Biochemist: The target is a cupin type-2 domain-containing protein from an unclassified Pseudogymnoascus, and the binder is a nanobody.

Target sequence: MASALKKVAPGPREEVTPIFQYELKNCPGMTIVGARVDYPAGGFTPPHRHGGAQVVAMVTEGGILSGMNDNPPELYSEGQSFVEMPGCHHTVGQNNSQTEKAKAIVIYVVQTEVVKSGFHNLMVLDEGWE

Starting nanobody: QVQLQESGGGLVQAGGSLRLSCAASGSTLRFFSMGWYRQAPGKQRELVAVIIGGNINYADSVKGRFTISRDNAKNTVYLQMDSLRPEDTAVYYCNAVSSRSIWDDYWGQGTQVTVSS

Backbone model:
């Protein structure tokens, strides 16, 4: 019997580099995490959720196509930002360019409990993705 | 995959010092954000110190007494613990988070620190 089939990404995965992590003193039980997202040319993020985090992304280079829930994706360019509300399904995340890189700073505000065992709960991929 | 092994824990009198070490194998630590967490009996795990994005951040309860550092040549991260107090008693865990994928995090098995009054 063949293994269950995995989904095939149309491009390479992004790199996500941690920048900071702080427990919020004015919002007990919450942690703020900062990361830099680097998309290679043609970069692709599988559909996912962020463990209940409120997410803000600010594009710092190039263009990123981003779509949430049932909404059509939109293009965000350098200097623009988008948000993902808690429980949001990030259905489209990809570099707009097949030839140039794209970058963003991403901030997560999440219950500290979610990140006490590491950051893996901040990125919950849809079934069948890796 | 990186594996982490803590060492340097033990029994120490209040006011004393310990130096914890976290040795890594399987990958170089220079491309990881490194941290120390602790968990006392009956309490939740808590952040003690972290080196992330060129920044160092300490829990308020240890600031000024504990120092996190790394030695990339030895592939090791340290926690120097000075002026120890009984409330520092806990299992201390080393944590590594990949700079390429924040979702790839690793934990050691822990080392016990016991501070007697």
């Amino acid at each position: 019997m063949a293994s269950a089939l995995k989904k095939v990404a149309p491009g390479p995965r992004e790199e996500v580099t941690p920048i900071f992590q702080y427990e919020l003193k004015n919002c007990p039980g919450m942690t703020i995490v900062g990361a830099r997202v680097d998309y290679p040319a043609g970069g692709f993020t599988p559909p996912h959720r962020h463990g209940g985090a409120q997410v803000v992304a600010m594009v710092t280079e190039g263009g990123i196509l981003s779509g949430m829930n049932d909404n059509p994706p939109e293009l965000y360019s350098e200097g623009q930002s988008f948000v993902e509300m808690p429980g949001c399904h990030h259905t489209v995340g990809q570099n707009n360019s097949q030839t140039e890189k794209a970058k963003a700073i991403v901030i997560y505000v999440v219950q500290t409990e979610v990140v006490k065992s590491g950051f893996h709960n901040l990125m919950v991929l849809d079934e069948g993705w890796e | 995959q990186v594996q982490l092994q803590e060492s340097g824990g033990g029994l120490v009198q209040a006011g004393g010092s310990l130096r914890l070490s976290c040795a890594a194998s399987g990958s170089t630590l220079r491309f990881f954000s490194m941290g120390w967490y602790r968990q006392a009996p009956g309490k939740q795990r808590e952040l003690v110190a972290v080196i992330i994005g060129g920044n160092i951040n300490y829990a308020d309860s240890v600031k000024g007494r504990f120092t996190i550092s790394r030695d990339n040549a030895k592939n090791t991260v340290y926690l120097q613990m000075d002026s120890l107090r009984p409330e520092d008693t806990a299992v201390y865990y080393c944590n590594a988070v990949s700079s390429r994928s924040i979702w790839d995090d690793y934990w050691g098995q822990g080392t016990q620190v016991t501070v007697s009054s």

How does the starting design sit?

Structural biologist: Every structure and binding effect here is a computed estimate, untested by experiment. Numbering runs sequentially along each chain rather than by an antibody scheme.

CDR3 lies along a target strand, with nanobody residues 99 to 102 making backbone hydrogen bonds to target Val16 and Thr17. Its Val97, Ile102 and Trp103 cover a hydrophobic patch that includes target Val16, Pro18, Tyr108, Phe119, Leu122 and Met123. CDR2 rests on target Pro18 to Tyr22, while the framework reaches target Gln21, Lys25, Lys116 and Ser117.

Biochemist: Is binding lost with Ser98→Ile in the nanobody's CDR3?

Structural biologist: Yes, predicted binding declines sharply. Ser98 only grazes target Val16 and Pro18, and the mutant has no reliable docked position. A bulky, branched side chain may disturb the shape of the loop.

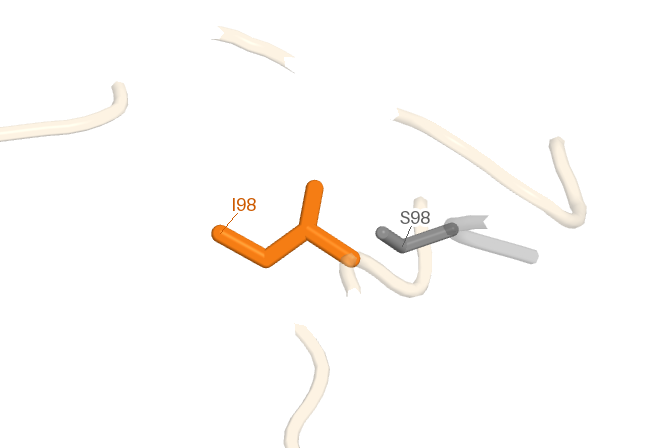
Ser98→Ile, with no target residue near enough to draw; close-ups show old side chains in gray, new ones in orange and target residues in blue. In every panel, a dashed line is a polar contact in that particular model; the text counts only contacts that most of the models share.

Biochemist: Is binding impaired by Ile52→Phe + Gly53→Phe + Arg100→Tyr + Asp105→Thr?

Structural biologist: Yes, severely in the prediction, which finds no convincing complex. In CDR2, Ile52 packs against target Pro18, Ile19 and Phe20, with Gly53 alongside, so aromatic rings may crowd that surface. In CDR3, tyrosine cannot reproduce Arg100's salt bridge to target Glu15, and threonine may not replace Asp105's hydrogen bonds to target Phe119 and His120. Any of these could be responsible.

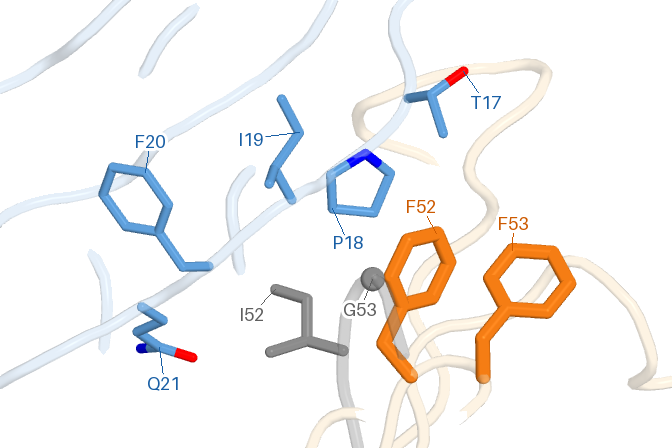
Ile52→Phe + Gly53→Phe laid onto the earlier pose, beside target Thr17 to Gln21.

Biochemist: How is the thermodynamic favourability of binding affected by Gly53→Arg alone?

Structural biologist: It is predicted to fall steeply, and the docking becomes uncertain. Gly53 just brushes target Pro18 and Ile19. I infer that a long, charged side chain fits poorly against those nonpolar residues.

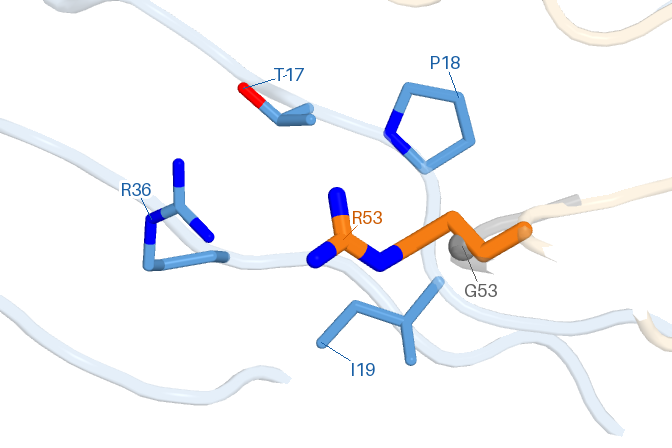
Gly53→Arg near target Thr17, Pro18, Ile19 and Arg36.

Biochemist: Is the Ile52→Val + Gly53→Ser mutant a stronger binder?

Structural biologist: No, it's predicted to be far weaker, with no dependable pose. Valine offers less surface to target Pro18, Ile19 and Phe20, and serine puts a hydroxyl beside nonpolar side chains. Both changes are modest, and their effects can't be separated.

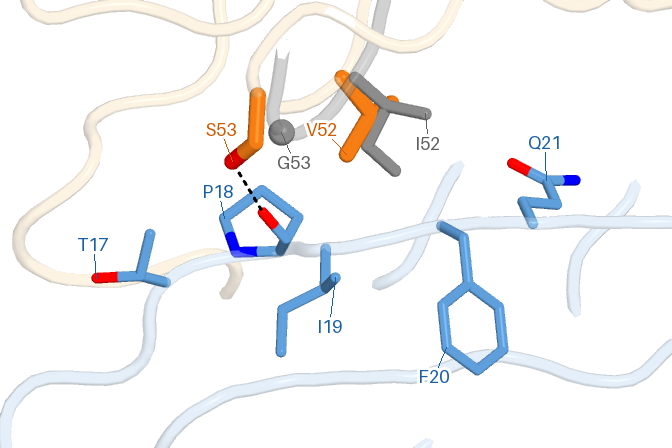
Ile52→Val + Gly53→Ser beside target Thr17 to Gln21.

Biochemist: Would ordering Ile52→Thr + Ser99→Glu give me a better binder than I have now?

Structural biologist: No, expect a much worse one, without a well-defined binding mode. Threonine makes the hydrophobic contact at 52 smaller and more polar. Glutamate adds charge where Ser99 makes a backbone hydrogen bond to target Thr17. Either could be costly.

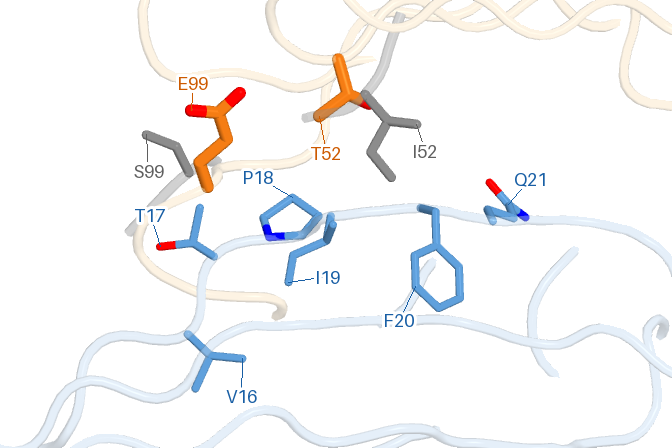
Ile52→Thr + Ser99→Glu laid onto the earlier pose, beside target Val16 to Gln21.

Biochemist: Does Asn57→Val + Ser98→Trp make the nanobody stick better?

Structural biologist: No, modelled binding is far worse, and the mutant can't be placed with confidence. CDR2's Asn57 lies against target Tyr22, and valine removes its polar amide. Since isoleucine alone is so damaging at 98, I suspect the tryptophan, though the valine may contribute.

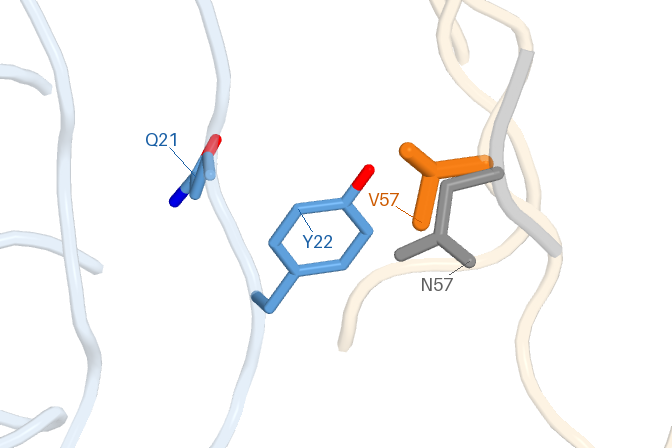
Asn57→Val laid onto the earlier pose, beside target Gln21 and Tyr22.

Biochemist: Is binding lost with Ser33→Gly + Asn57→Asp + Ser99→Thr + Asp105→Glu?

Structural biologist: Yes, it declines heavily in the prediction. CDR1's Ser33 only skims target Pro18, but the other positions meet target Tyr22, Thr17, Phe119 and His120. Added charge at 57 or extra length at 105 could upset those contacts. With no trustworthy pose, the cause stays open.

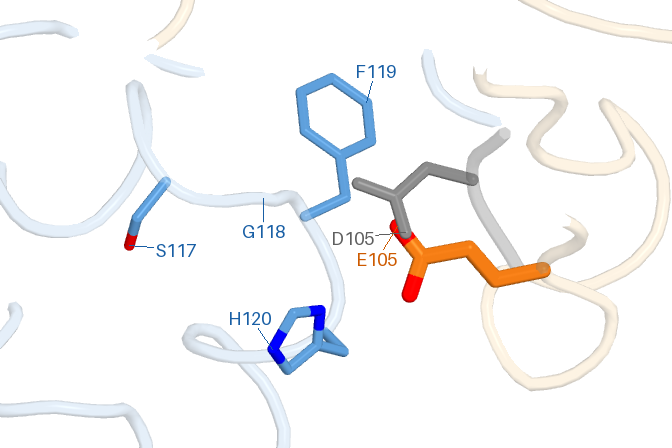
Asp105→Glu beside target Ser117, Gly118, Phe119 and His120.

Biochemist: Is binding impaired by Ser99→Ile?

Structural biologist: Not at all; predicted binding is enhanced, and this becomes the running best. The backbone hydrogen bond to target Thr17 remains. Elsewhere, nanobody Arg100 now packs against target Glu15 and nanobody Gln44 against target Lys116, while nanobody Tyr37 loses its hydrogen bond to target Gln21. Isoleucine favours extended backbones and may steady CDR3 along the target strand. Threonine shares that tendency, but its companion substitutions could have masked any benefit.

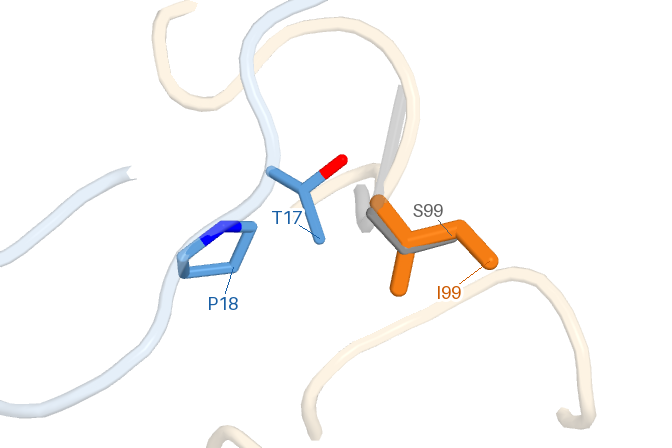
Ser99→Ile beside target Thr17 and Pro18.

Biochemist: With Ile99 in place, how does Ile102→Met + Trp103→Phe affect the favourability of binding?

Structural biologist: It goes up in the prediction, and both substitutions join the running best. Met102 keeps isoleucine's backbone bond to target Val16 and its packing on Val16, Pro18 and Phe119, and also reaches target Ala35 and Tyr108. Phe103 still covers target Val16, Leu122 and Met123, but exchanges Tyr108 for Phe119. A flexible chain beside a smaller ring seems to fill this hydrophobic patch better, though the credit belongs to the pair.

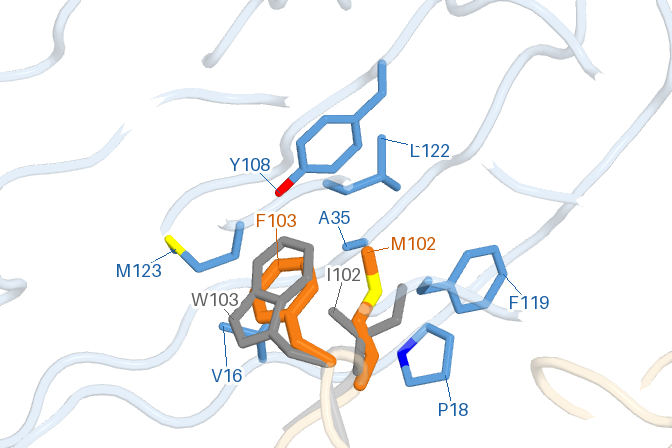
Ile102→Met + Trp103→Phe among target Val16, Pro18, Ala35, Tyr108, Phe119, Leu122 and Met123.

Biochemist: Is the Ser98→Arg + Ile99→Leu mutant a stronger binder than that?

Structural biologist: No, it's predicted to be weaker, so neither is kept. Arg98 finds no lasting contact, and Leu99 packs against target Thr17 but lacks the backbone hydrogen bond. Nanobody Met102 loses target Tyr108, nanobody Asp105 loses its bond to target His120, and nanobody Lys63 sits near the like-charged target Lys25. Together these suggest that CDR3 is seated less well.

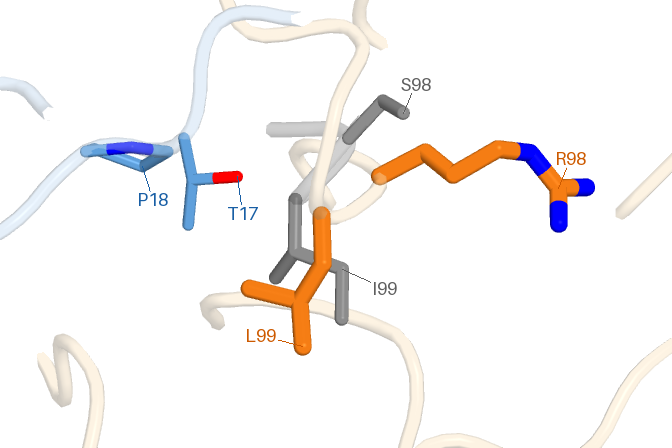
Ser98→Arg + Ile99→Leu beside target Thr17 and Pro18.

Biochemist: Would ordering Gly53→Trp give me a better binder?

Structural biologist: No, a far worse one is predicted, with no credible docking. Tryptophan is largely nonpolar, like target Pro18 and Ile19 beside it, so its failure alongside arginine's points to a lack of room.

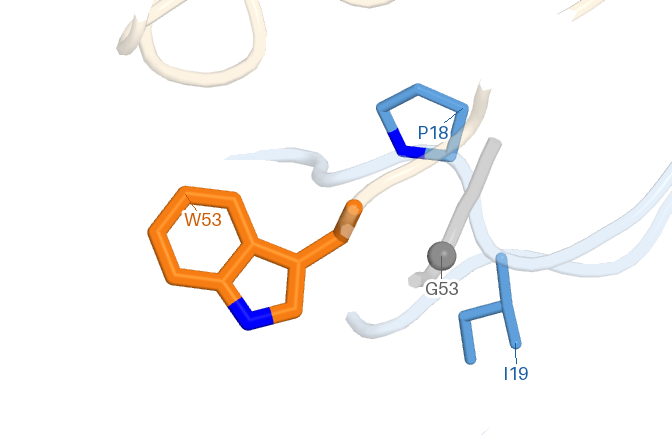
Gly53→Trp laid onto the earlier pose, beside target Pro18 and Ile19.

Biochemist: Does Phe31→Arg help the nanobody stick?

Structural biologist: No, computed binding stays roughly where it was, and the running best stands. Neither side chain at this CDR1 position engages the target consistently, which probably explains the tolerance. Nanobody Asp105 loses its hydrogen bond to target His120 without an evident penalty.

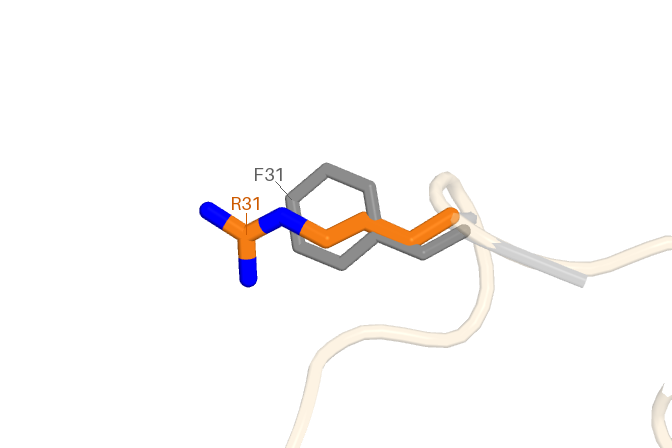
Phe31→Arg, with no target residue near enough to draw.

Biochemist: Is binding lost with Gly53→Leu + Asp105→Ile?

Structural biologist: Yes, predicted binding drops drastically, leaving no reliable complex. Leucine again brings bulk beside target Pro18 and Ile19, and isoleucine's side chain cannot hydrogen-bond to target His120. Crowding at 53 might be enough, but neither change is isolated.

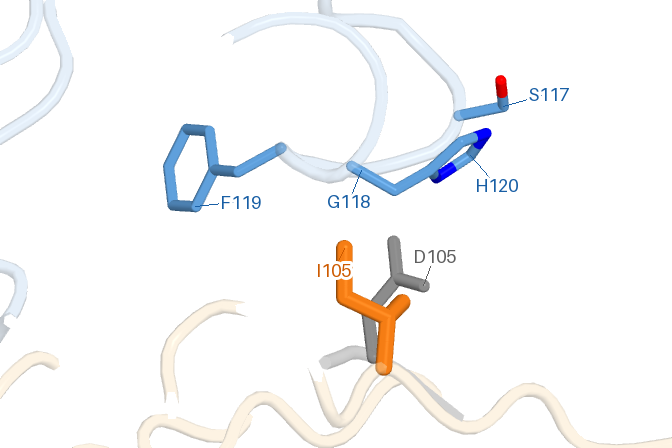
Asp105→Ile laid onto the earlier pose, beside target Ser117 to His120.

Biochemist: Is binding impaired by Leu29→Ile + Arg30→Ser + Ser98→Gly + Ser101→Asn?

Structural biologist: No, it's enhanced in the prediction, and the whole set enters the running best. CDR1 positions 29 and 30 make no persistent target contact before or after. Gly98 still only grazes target Val16 and Pro18, and Asn101 keeps the backbone bond to Val16. Nanobody Asp105 gains packing against target His120. Glycine may let the loop settle, consistent with the poor showing of large residues at 98, but the contacts don't identify the cause.

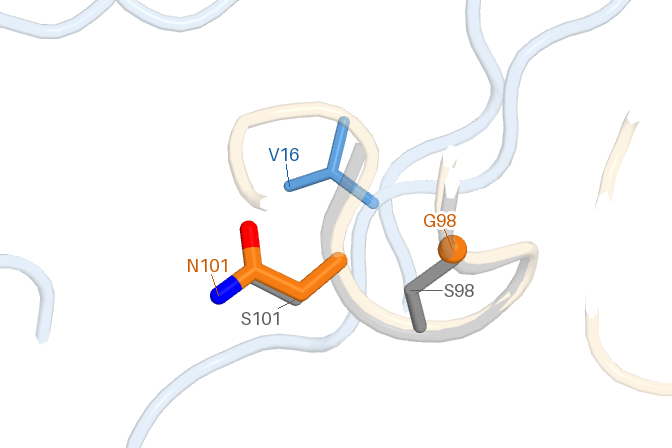
Ser98→Gly + Ser101→Asn beside target Val16.

Biochemist: How is the favourability of binding affected by Val97→Ile + Asp105→Glu?

Structural biologist: It is predicted to go down, so both are dropped. Ile97 packs against target Phe119 as valine does. Glu105 still touches target His120, but loses aspartate's hydrogen bond to it and the packing against target Gly118. The longer acid may fit less well, although the added bulk at 97 could also matter.

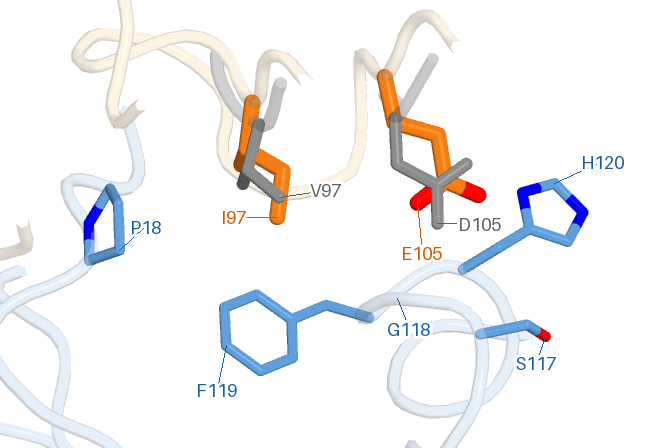
Val97→Ile + Asp105→Glu near target Pro18 and Ser117 to His120.

Biochemist: Is the Thr28→Ser + Gly53→Ala mutant a stronger binder?

Structural biologist: No, it's expected to bind about as well, and it isn't carried forward. CDR1 position 28 has no stable target contact either way. Ala53 packs against target Ile19, while nanobody Lys63 comes near the like-charged target Lys25. There appears to be room for a methyl at 53, with no net gain for this mutant.

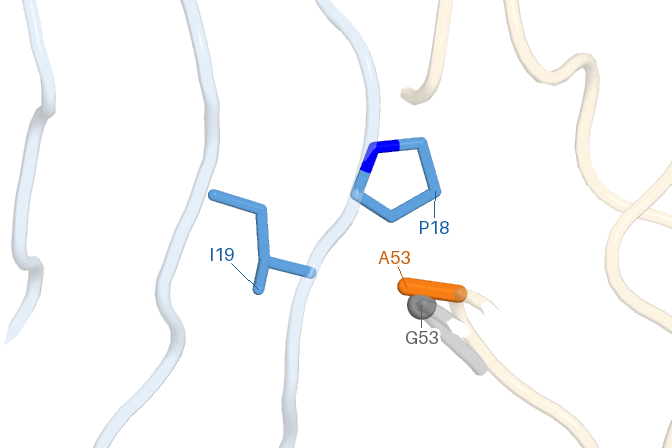
Gly53→Ala beside target Pro18 and Ile19.

Biochemist: Which design comes out best overall?

Structural biologist: The one carrying Leu29→Ile + Arg30→Ser + Ser98→Gly + Ser99→Ile + Ser101→Asn + Ile102→Met + Trp103→Phe. It is predicted to bind far better than the starting design, with a confidently modelled interface.

Final nanobody: QVQLQESGGGLVQAGGSLRLSCAASGSTISFFSMGWYRQAPGKQRELVAVIIGGNINYADSVKGRFTISRDNAKNTVYLQMDSLRPEDTAVYYCNAVGIRNMFDDYWGQGTQVTVSS

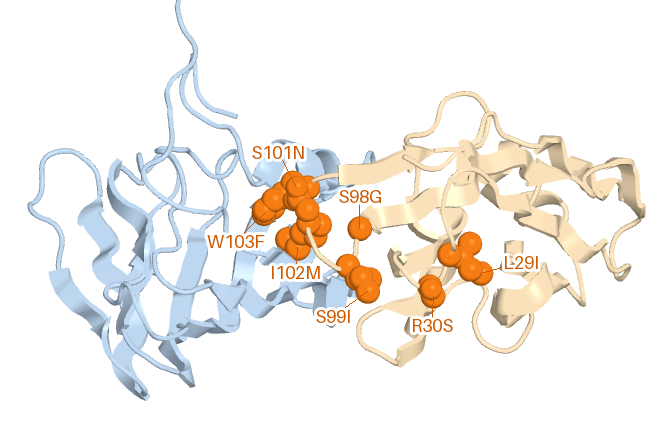
The final complex, with the target in pale blue, the nanobody in pale orange and the side chains that differ from the start as orange spheres.

Biochemist: So what does this target want from a binder?

Structural biologist: The predictions favour a CDR3 whose residues 99 to 102 bond through the backbone to target Val16 and Thr17, with isoleucine at 99 and Arg100 pairing with target Glu15. Nanobody Val97, Met102 and Phe103 supply hydrophobic side chains for the patch around target Val16 and Phe119. The short acid Asp105 meets target His120, and nanobody Trp107 holds target Ser117.

Further along the strand, the favoured design keeps nanobody Ile52 on target Pro18 to Phe20, Asn57 against target Tyr22 and the backbone of Gln21, and Asp60 paired with target Lys25.

Above all, the predictions argue against bulk at nanobody positions 53 and 98, where glycine or alanine suits the former and glycine or serine the latter. Every mutant replacing Ile52, Asn57 or Asp105 also fares worse, though always with other substitutions present. CDR1 positions 28 to 31 stay largely clear of the target and appear more tolerant.